A Minibinder for an Hcp1-Family Effector, Substitution by Substitution

Our target is a type VI secretion system effector of the Hcp1 family, from Fimbriimonas ginsengisoli.

Target sequence: MPIYMNLQGIEGDSTSEQFRNWFEVSSFSWGETQAASQSGGGGGAGKVHFQDLNITKRAGKGSPLLMLACASGRHLPAVQLVVTNAHGNHDRVFERFTLTDVLISSYQIEGDWASNPTDSLSLNFAKIQFEQAVGRGDGSVDFQSASWDARANKGG

Starting binder, 85 residues: SEEEALERAEEEVREEVREILRAYKRARRRETGLSEEEHEAIDRLIDRAAEEVLDEAFGESRAEGKPVPYPALVAVKALKRAEAS

Folding the sequences together gives this model.
């Protein structure tokens, strides 16, 4: 399944007609954990810890720009990550993540002279929204969504 | 000939690296508050580093009979070398 990523303000090198100038992504991972508070503040459940969203992609023309954005601490207004599948003559979006107020918190490139090098980067964000296609039973699809706001964590 | 084809491939890599680095230089001017004098000094370090990295990579490619290097890797290594200097 092709995966594409748009970093607002930084162009990738995708030649897809639907996702032109997006980044093509090899893999991603994201998770969250619930930490229990031991101080008694706030009650039974602790503060949710959001993991950065991790991306692996082949290095390309945009790799130095990603490195610069990481080194300079540039905040990107939005990042979209889409998981697609082939459907006829185009890619159909199956899952979509939308991250708001994003920092590239790490950047790494790995490879040797004769291989396709790999970029690895981490995306820290203020808010994440997840949308997934769900079948309706008449052959059409709907999107279910959920969102989480890292900045709205419970305060003291 | 094979030698002529290799020379063309190497020149294509050099040109692609230059183009990638031009885009980086433009972005750095847009996204940072450095003076133009500072940008020009950094550009000179980057250009020197790029020539060094390219010469090393092409030397290894020829010595080991491997394909020419991937331009994006050359560009990033040149940037890291320039920053370390």
């Amino acid at each position: 399944m092709p995966i594409y990523m748009n970093l607002q303000g930084i162009e990738g090198d995708s030649t897809s007609e639907q996702f032109r100038n997006w980044f093509e992504v090899s893999s991603f991972s994201w998770g969250e954990t619930q930490a229990a508070s031991q101080s008694g503040g706030g009650g039974g459940a602790g503060k949710v810890h959001f993991q950065d969203l991790n991306i692996t992609k082949r290095a390309g023309k945009g790799s130095p720009l990603l490195m610069l954005a990481c080194a300079s601490g540039r905040h990107l207004p939005a990042v979209q990550l889409v998981v697609t599948n082939a459907h006829g003559n185009h890619d159909r979006v199956f899952e979509r993540f939308t991250l708001t107020d994003v920092l590239i918190s790490s950047y790494q490139i790995e490879g040797d002279w004769a291989s396709n090098p790999t970029d690895s980067l981490s995306l820290n964000f203020a808010k994440i929204q997840f949308e997934q296609a769900v079948g309706r039973g008449d052959g059409s699809v709907d999107f279910q969504s959920a969102s989480w706001d890292a900045r709205a964590n419970k305060g003291g | 000939s094979e030698e002529e084809a290799l020379e063309r491939a190497e020149e294509e890599v050099r040109e692609e690296v230059r183009e990638i680095l031009r885009a980086y230089k433009r972005a750095r001017r847009r996204e940072t508050g450095l003076s133009e004098e500072e940008h020009e000094a950094i550009d000179r370090l980057i250009d020197r580093a790029a020539e060094e990295v390219l010469d090393e990579a092409f030397g290894e490619s020829r010595a080991e009979g491997k394909p020419v290097p991937y331009p994006a890797l050359v560009a990033v290594k040149a940037l890291k070398r320039a920053e370390a200097s």

Both the structures and the binding outcomes in this talk are computed, estimated from the predicted interface; none of them has been measured.

1. We begin in the loop that leads into the binder's third helix, with lysine 66 to glutamine. In the starting design, Lys66 rests against the target's Ala114, in a target loop. The substitution is predicted to be neutral, so the starting design remains the running best. Gln66 still rests against Ala114. Binder residues Glu31 and Glu60 each pick up a contact, with the target's Leu68 and Trp113, but predicted binding does not shift. A likely reading is that a small alanine neighbour asks little of this side chain, and losing the positive charge costs nothing visible.

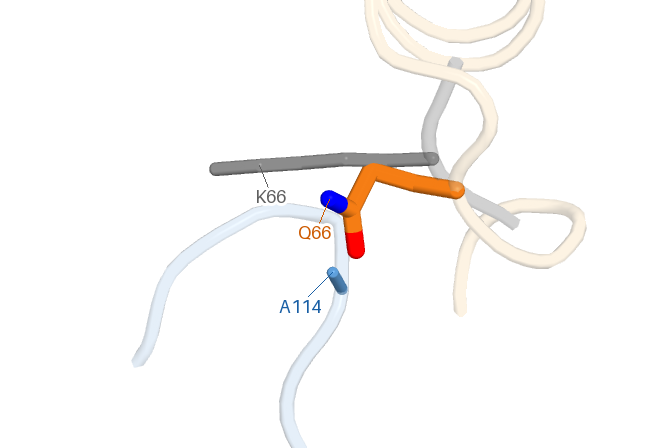
Lysine 66 to glutamine, with the old side chain in gray, the new one in orange and the target's Ala114 in blue. In every panel, a dashed line is a polar contact in that particular model; the text follows the consensus of the predictions, so the two can differ.

2. The second round carries two substitutions: tyrosine 24 to leucine, in the first helix, and proline 69 to valine, in the loop before the third. Tyr24 lies against the target's Pro64 and Leu68, both on a target helix, while Pro69 sits against Trp113. Predicted binding is far weaker, and the running best stands. The model of the variant is too uncertain for its new contacts to be read. Losing the tyrosine's aromatic ring may be part of the trouble, but with two changes made together, neither can be blamed alone.

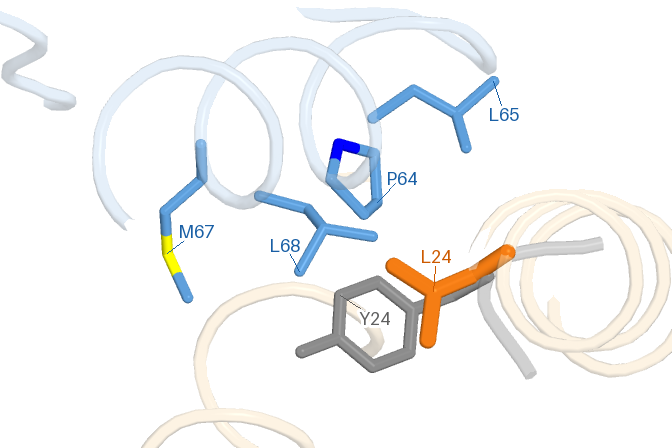
Tyrosine 24 to leucine, with the target's Pro64, Leu65, Met67 and Leu68.

3. Now alanine 27 to tyrosine, one helical turn from Tyr24 in the first helix. Ala27 makes only light contact with the target's Leu65 and Leu68. Predicted affinity falls, and the running best is unchanged. Tyr27 has no reliably placed contacts in the model. The plainest inference is size: a small residue that only just meets the target has been replaced by a large ring, and there may be no room for it.

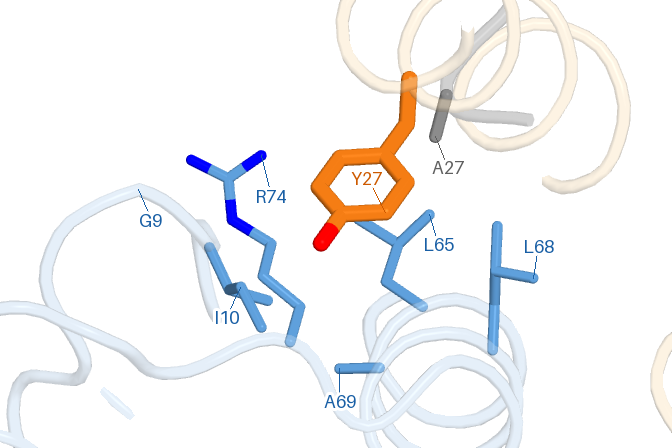
Alanine 27 to tyrosine, with the target's Gly9, Ile10, Leu65, Leu68, Ala69 and Arg74.

4. The next substitution is alanine 72 to valine, at the start of the third helix. Ala72 touches Ala59 and Gly60, two small residues in a target loop. Predicted affinity holds level, with no gain to carry forward. Val72 meets the same two target residues. Valine is only modestly larger and just as nonpolar, which probably explains why the model tolerates it here.

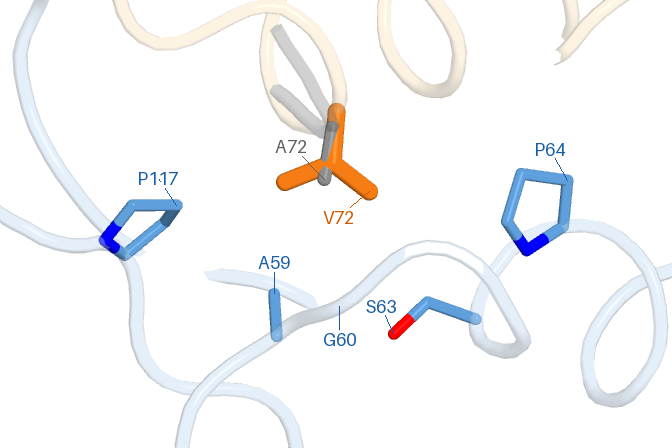
Alanine 72 to valine, with the target's Ala59, Gly60, Ser63, Pro64 and Pro117.

5. Two substitutions in the first helix come together: glutamate 16 to glutamine and alanine 27 to valine. Glu16 lightly meets the target's Lys61, and Ala27 has its slight contact with Leu65 and Leu68. The pair is predicted to diminish binding by a large margin, so the running best is kept. Neither new side chain can be placed with confidence. Glutamine gives up a negative charge that would suit a lysine, and valine adds bulk beside the leucines; either could contribute, and this round cannot separate them.

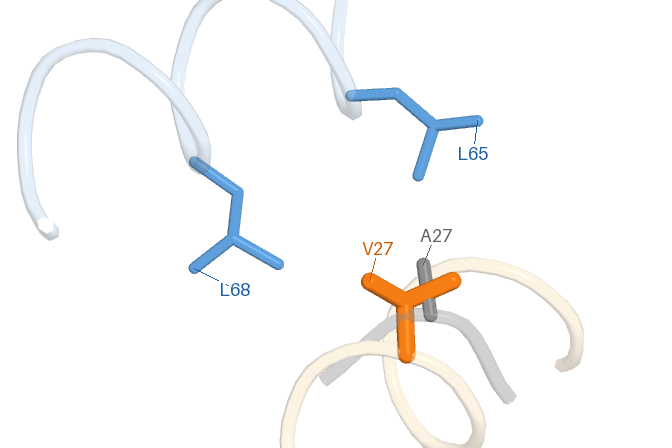
Alanine 27 to valine, with the target's Leu65 and Leu68.

6. We move to the far part of the third helix for lysine 80 to aspartate. Lys80 lies along the target's Met67. Predicted binding is weaker, and the running best stays put. The variant's interface is not modelled clearly enough to show what Asp80 does. Lysine has a long, largely greasy stem that can lie beside a methionine; aspartate is short and carries a negative charge, so it probably offers Met67 much less.

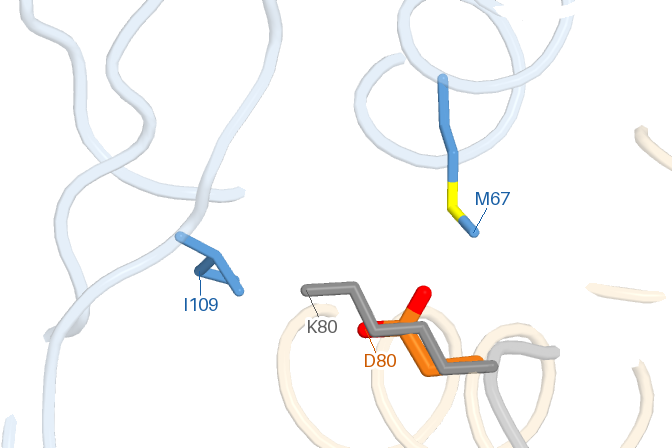
Lysine 80 to aspartate, with the target's Met67 and Ile109.

7. Back in the first helix, arginine 28 to isoleucine. Arg28 rests against the target's Leu68. On paper, a greasy side chain facing a leucine might look attractive. The substitution is nonetheless predicted to be deleterious, and the running best does not change. No dependable contacts can be read for Ile28. The known contact with Leu68 does not explain the drop. All we can say is that isoleucine is shorter than arginine and lacks its charge.

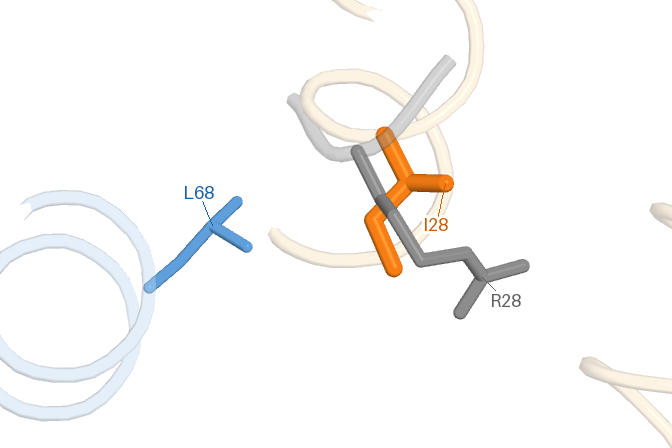
Arginine 28 to isoleucine, with the target's Leu68.

8. Two substitutions share this round, both in the third helix: leucine 79 to lysine and glutamate 83 to phenylalanine. Leu79 is nestled against the target's Pro64 and Met67, and Glu83 grazes Met67. Predicted affinity falls steeply, leaving the running best as it was. The predicted complex is too unsure to show where either new side chain settles. Placing a charged lysine against nonpolar proline and methionine is a plausible cause, though the phenylalanine arrived with it and its share is unknown.

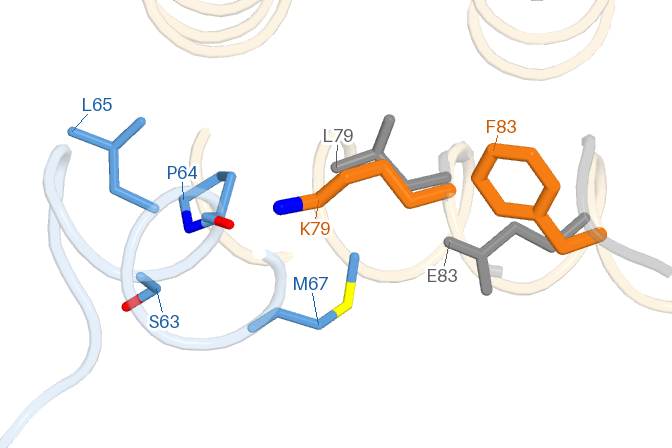
Leucine 79 to lysine and glutamate 83 to phenylalanine, laid onto the earlier design's pose, with the target's Ser63, Pro64, Leu65 and Met67.

9. Here position 24 is changed alone: tyrosine 24 to methionine. The tyrosine is still the one that covers the target's Pro64 and Leu68. Predicted binding is far weaker, and the running best survives. Met24 has no trustworthy placement. Methionine is nonpolar and flexible, so greasiness alone does not seem to be enough. The inference is that the aromatic ring of tyrosine, perhaps with its polar hydroxyl, matters at this spot, which also fits the earlier double change that put leucine here.

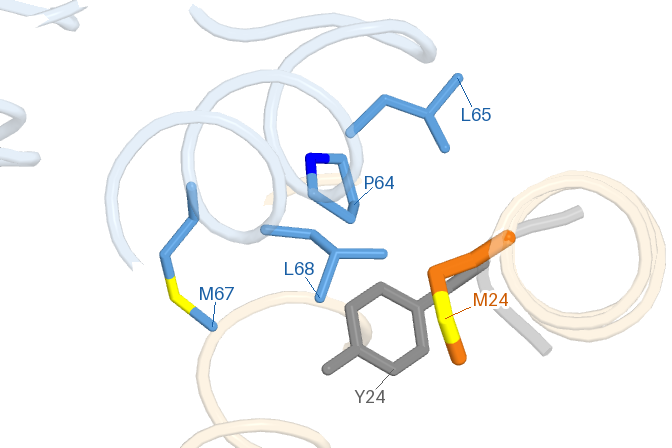
Tyrosine 24 to methionine, with the target's Pro64, Leu65, Met67 and Leu68.

10. Next, glutamate 31 to arginine, near the end of the first helix. Glu31 forms a salt bridge with the target's Arg74, in a target loop. The swap is predicted to diminish binding severely, and we keep the running best. The model gives Arg31 no settled contacts. The chemistry offers a simple explanation: an attractive pair of opposite charges becomes two positive charges facing each other, which should repel.

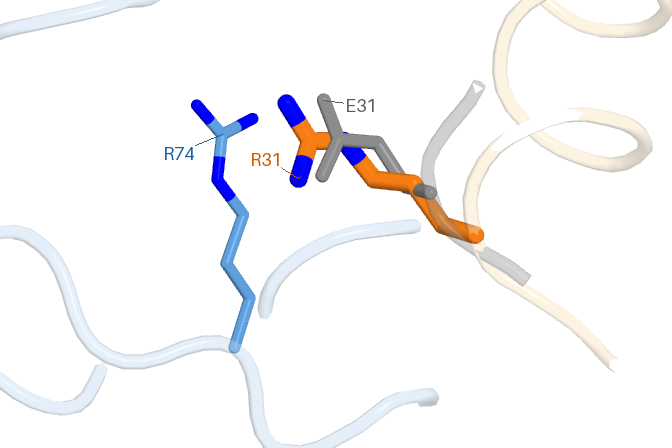
Glutamate 31 to arginine, with the target's Arg74.

11. In the third helix we try lysine 77 to arginine. Lys77 sits against the target's Trp113, a large aromatic residue in a loop. Predicted binding is stronger, and this variant becomes the running best. In its model, Arg77 has left Trp113 and only brushes Gly111. That thinner contact does not explain the gain. The substitution keeps the positive charge, so the benefit must lie in something subtler than charge alone.

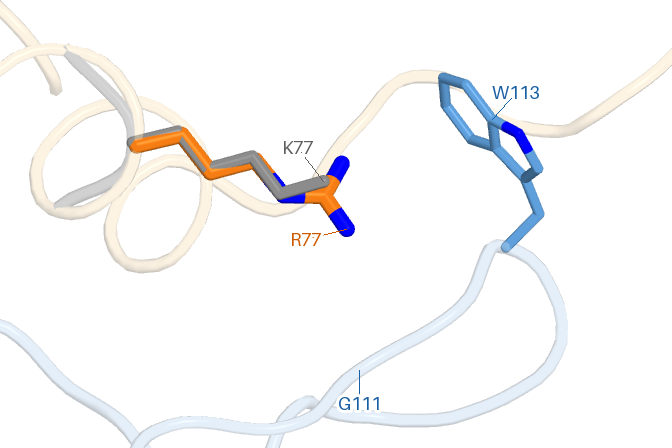
Lysine 77 to arginine, with the target's Gly111 and Trp113.

12. With Arg77 now in place, the substitution is serine 61 to threonine, at the end of the second helix. Ser61 has no steady contact with the target. The change is predicted to be neutral, and the running best carries on. Thr61 finds no lasting target contact either. A residue that does not reach the target can usually change by one small methyl group without much consequence, and that seems to be the case here.

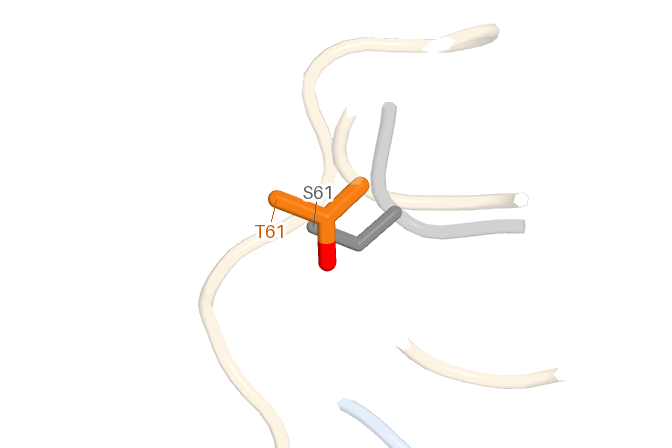
Serine 61 to threonine, with no target residue close enough to be drawn.

13. Still in the second helix, alanine 57 to leucine. Ala57 lies against the target's Trp113. The prediction is a large loss of affinity, so the running best holds its place. Leu57 does still touch Trp113, and Ser61 now touches it too, but the binder's Leu73 loses its contact with Ile109. The contact at position 57 is therefore kept while binding is predicted to suffer. Leucine's extra bulk may be forcing its surroundings to shift.

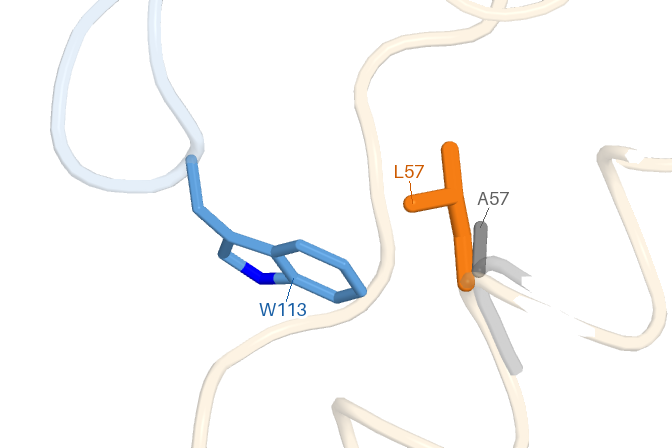
Alanine 57 to leucine, with the target's Trp113.

14. This round pairs alanine 27 to valine with tyrosine 70 to leucine. Ala27 has its slight touch on Leu65 and Leu68. Tyr70, in the loop before the third helix, rests against the target's Ser115, Asn116 and Pro117 and hydrogen-bonds to Asn116. Predicted affinity drops sharply, and the running best is retained. Neither replacement has a dependable position in the model. Leucine cannot make the hydrogen bond of tyrosine's side chain, a likely cost, but the valine change came along and cannot be excluded.

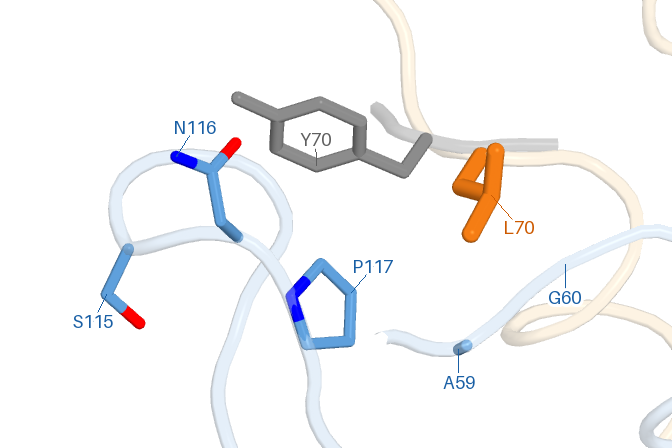
Tyrosine 70 to leucine, with the target's Ala59, Gly60, Ser115, Asn116 and Pro117.

15. Another pair: glutamate 31 to aspartate and leucine 73 to glutamate. Glu31 holds its salt bridge with the target's Arg74, while Leu73, in the third helix, lies against Ile109 and Pro117. The combination is predicted to be strongly deleterious, and the running best remains. The new contacts cannot be made out. Aspartate keeps the negative charge but is shorter; glutamate brings charge to a nonpolar patch. The second looks the more disruptive, but that is a guess, since the two were not tested apart.

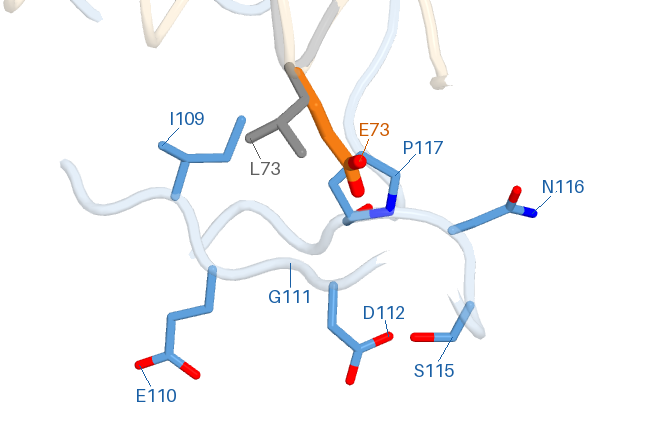
Leucine 73 to glutamate, laid onto the earlier design's pose, with the target's Ile109, Glu110, Gly111, Asp112, Ser115, Asn116 and Pro117.

16. We return to position 57 with alanine 57 to aspartate. Ala57 is the small residue set against the target's Trp113. Predicted binding is much weaker, and the running best is not replaced. Asp57 still contacts Trp113, just as leucine did. So keeping the contact is again not enough. A negative charge against the tryptophan's broad, mostly nonpolar surface is a reasonable suspect, and aspartate is also larger than alanine.

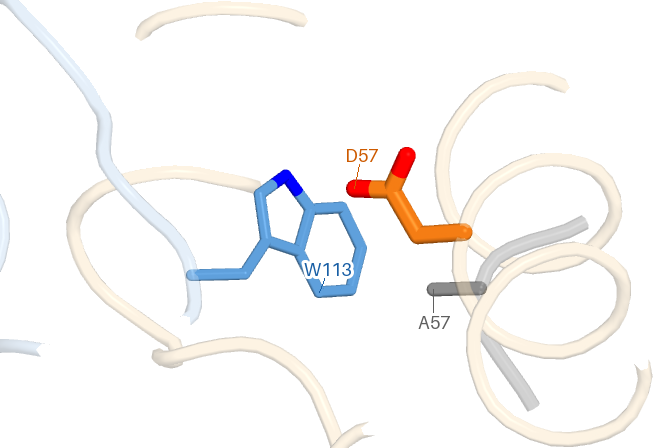
Alanine 57 to aspartate, with the target's Trp113.

17. Near the middle of the first helix, isoleucine 20 to glutamine. Ile20 touches the target's Lys61 and Pro64. The substitution is predicted to boost binding, and the variant takes over as the running best. Gln20 keeps Lys61 but gives up Pro64. A polar side chain is probably better company for a charged lysine than isoleucine is, and the model appears to value that over the lost proline contact.

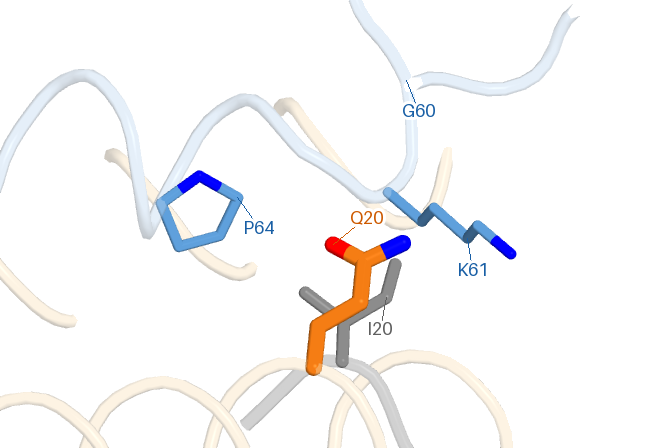
Isoleucine 20 to glutamine, with the target's Gly60, Lys61 and Pro64.

18. Two substitutions are made on the Gln20 design: serine 61 to threonine again, and lysine 80 to glutamine. Ser61 has no steady target contact, and Lys80 lies along Met67. Predicted affinity rises, and the double variant is the new running best. Thr61 now reaches Trp113, while Gln80 only skims Met67 and Ile109, and Arg77 loses a hydrogen bond to the backbone of Gly111. Threonine was neutral by itself in an earlier background, which hints at a role for glutamine, but the pair was never separated.

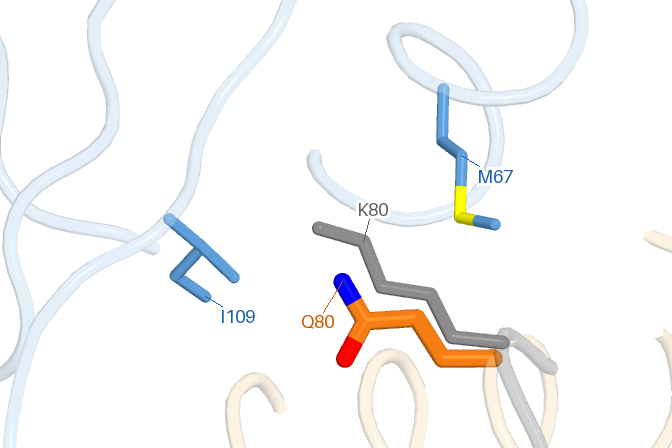
Lysine 80 to glutamine, with the target's Met67 and Ile109.

That last variant is the overall best, and it is predicted to bind far more strongly than the starting design. It carries four substitutions: Gln20, Thr61, Arg77 and Gln80.

Final design: SEEEALERAEEEVREEVREQLRAYKRARRRETGLSEEEHEAIDRLIDRAAEEVLDEAFGETRAEGKPVPYPALVAVRALQRAEAS

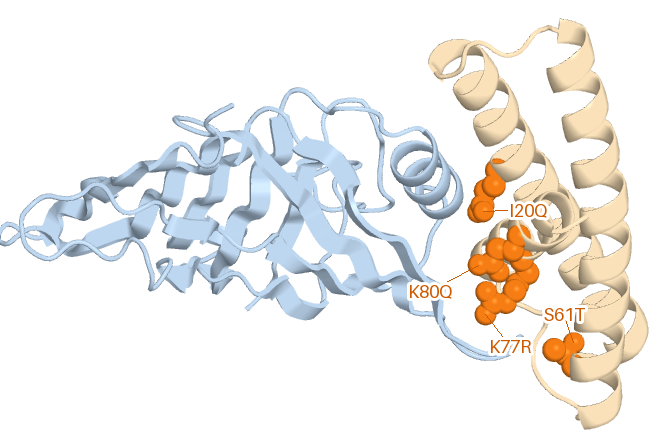
The whole final complex, with the target in pale blue, the binder in pale orange and the side chains that differ from the start as orange spheres.

So what does this target want from a binder, as far as the predictions go? Along the first helix, they favor tyrosine at 24, over the target's Pro64 and Leu68; methionine alone was far worse. They favor glutamate at 31, opposite the positive Arg74, and a reversed charge there is to be avoided. Arginine at 28 is preferred to isoleucine, for reasons the contacts leave open. Position 27 should stay small: tyrosine hurt by itself, and valine appeared only in poor pairs. At 20, beside Lys61, polar glutamine is favored over isoleucine.

Around the target's Trp113, position 57 wants alanine. Both a bulkier leucine and a charged aspartate kept the contact and still lost heavily. Arginine is favored over lysine at 77.

On the third helix, Leu73 and Leu79 face largely nonpolar target surface, and putting charge there looks unwise, though each was tested only alongside another change. The same caution applies to Tyr70 and Pro69 in the loop. At 80, aspartate is disfavored, while glutamine did well in company with Thr61. Positions 66 and 72 are forgiving of the one mild change each received.

The broad lesson is to match the character of each patch, with opposite charge for Arg74, an aromatic ring over Pro64 and Leu68, and a small residue at 57 against Trp113, and not to assume that keeping a contact keeps the predicted affinity.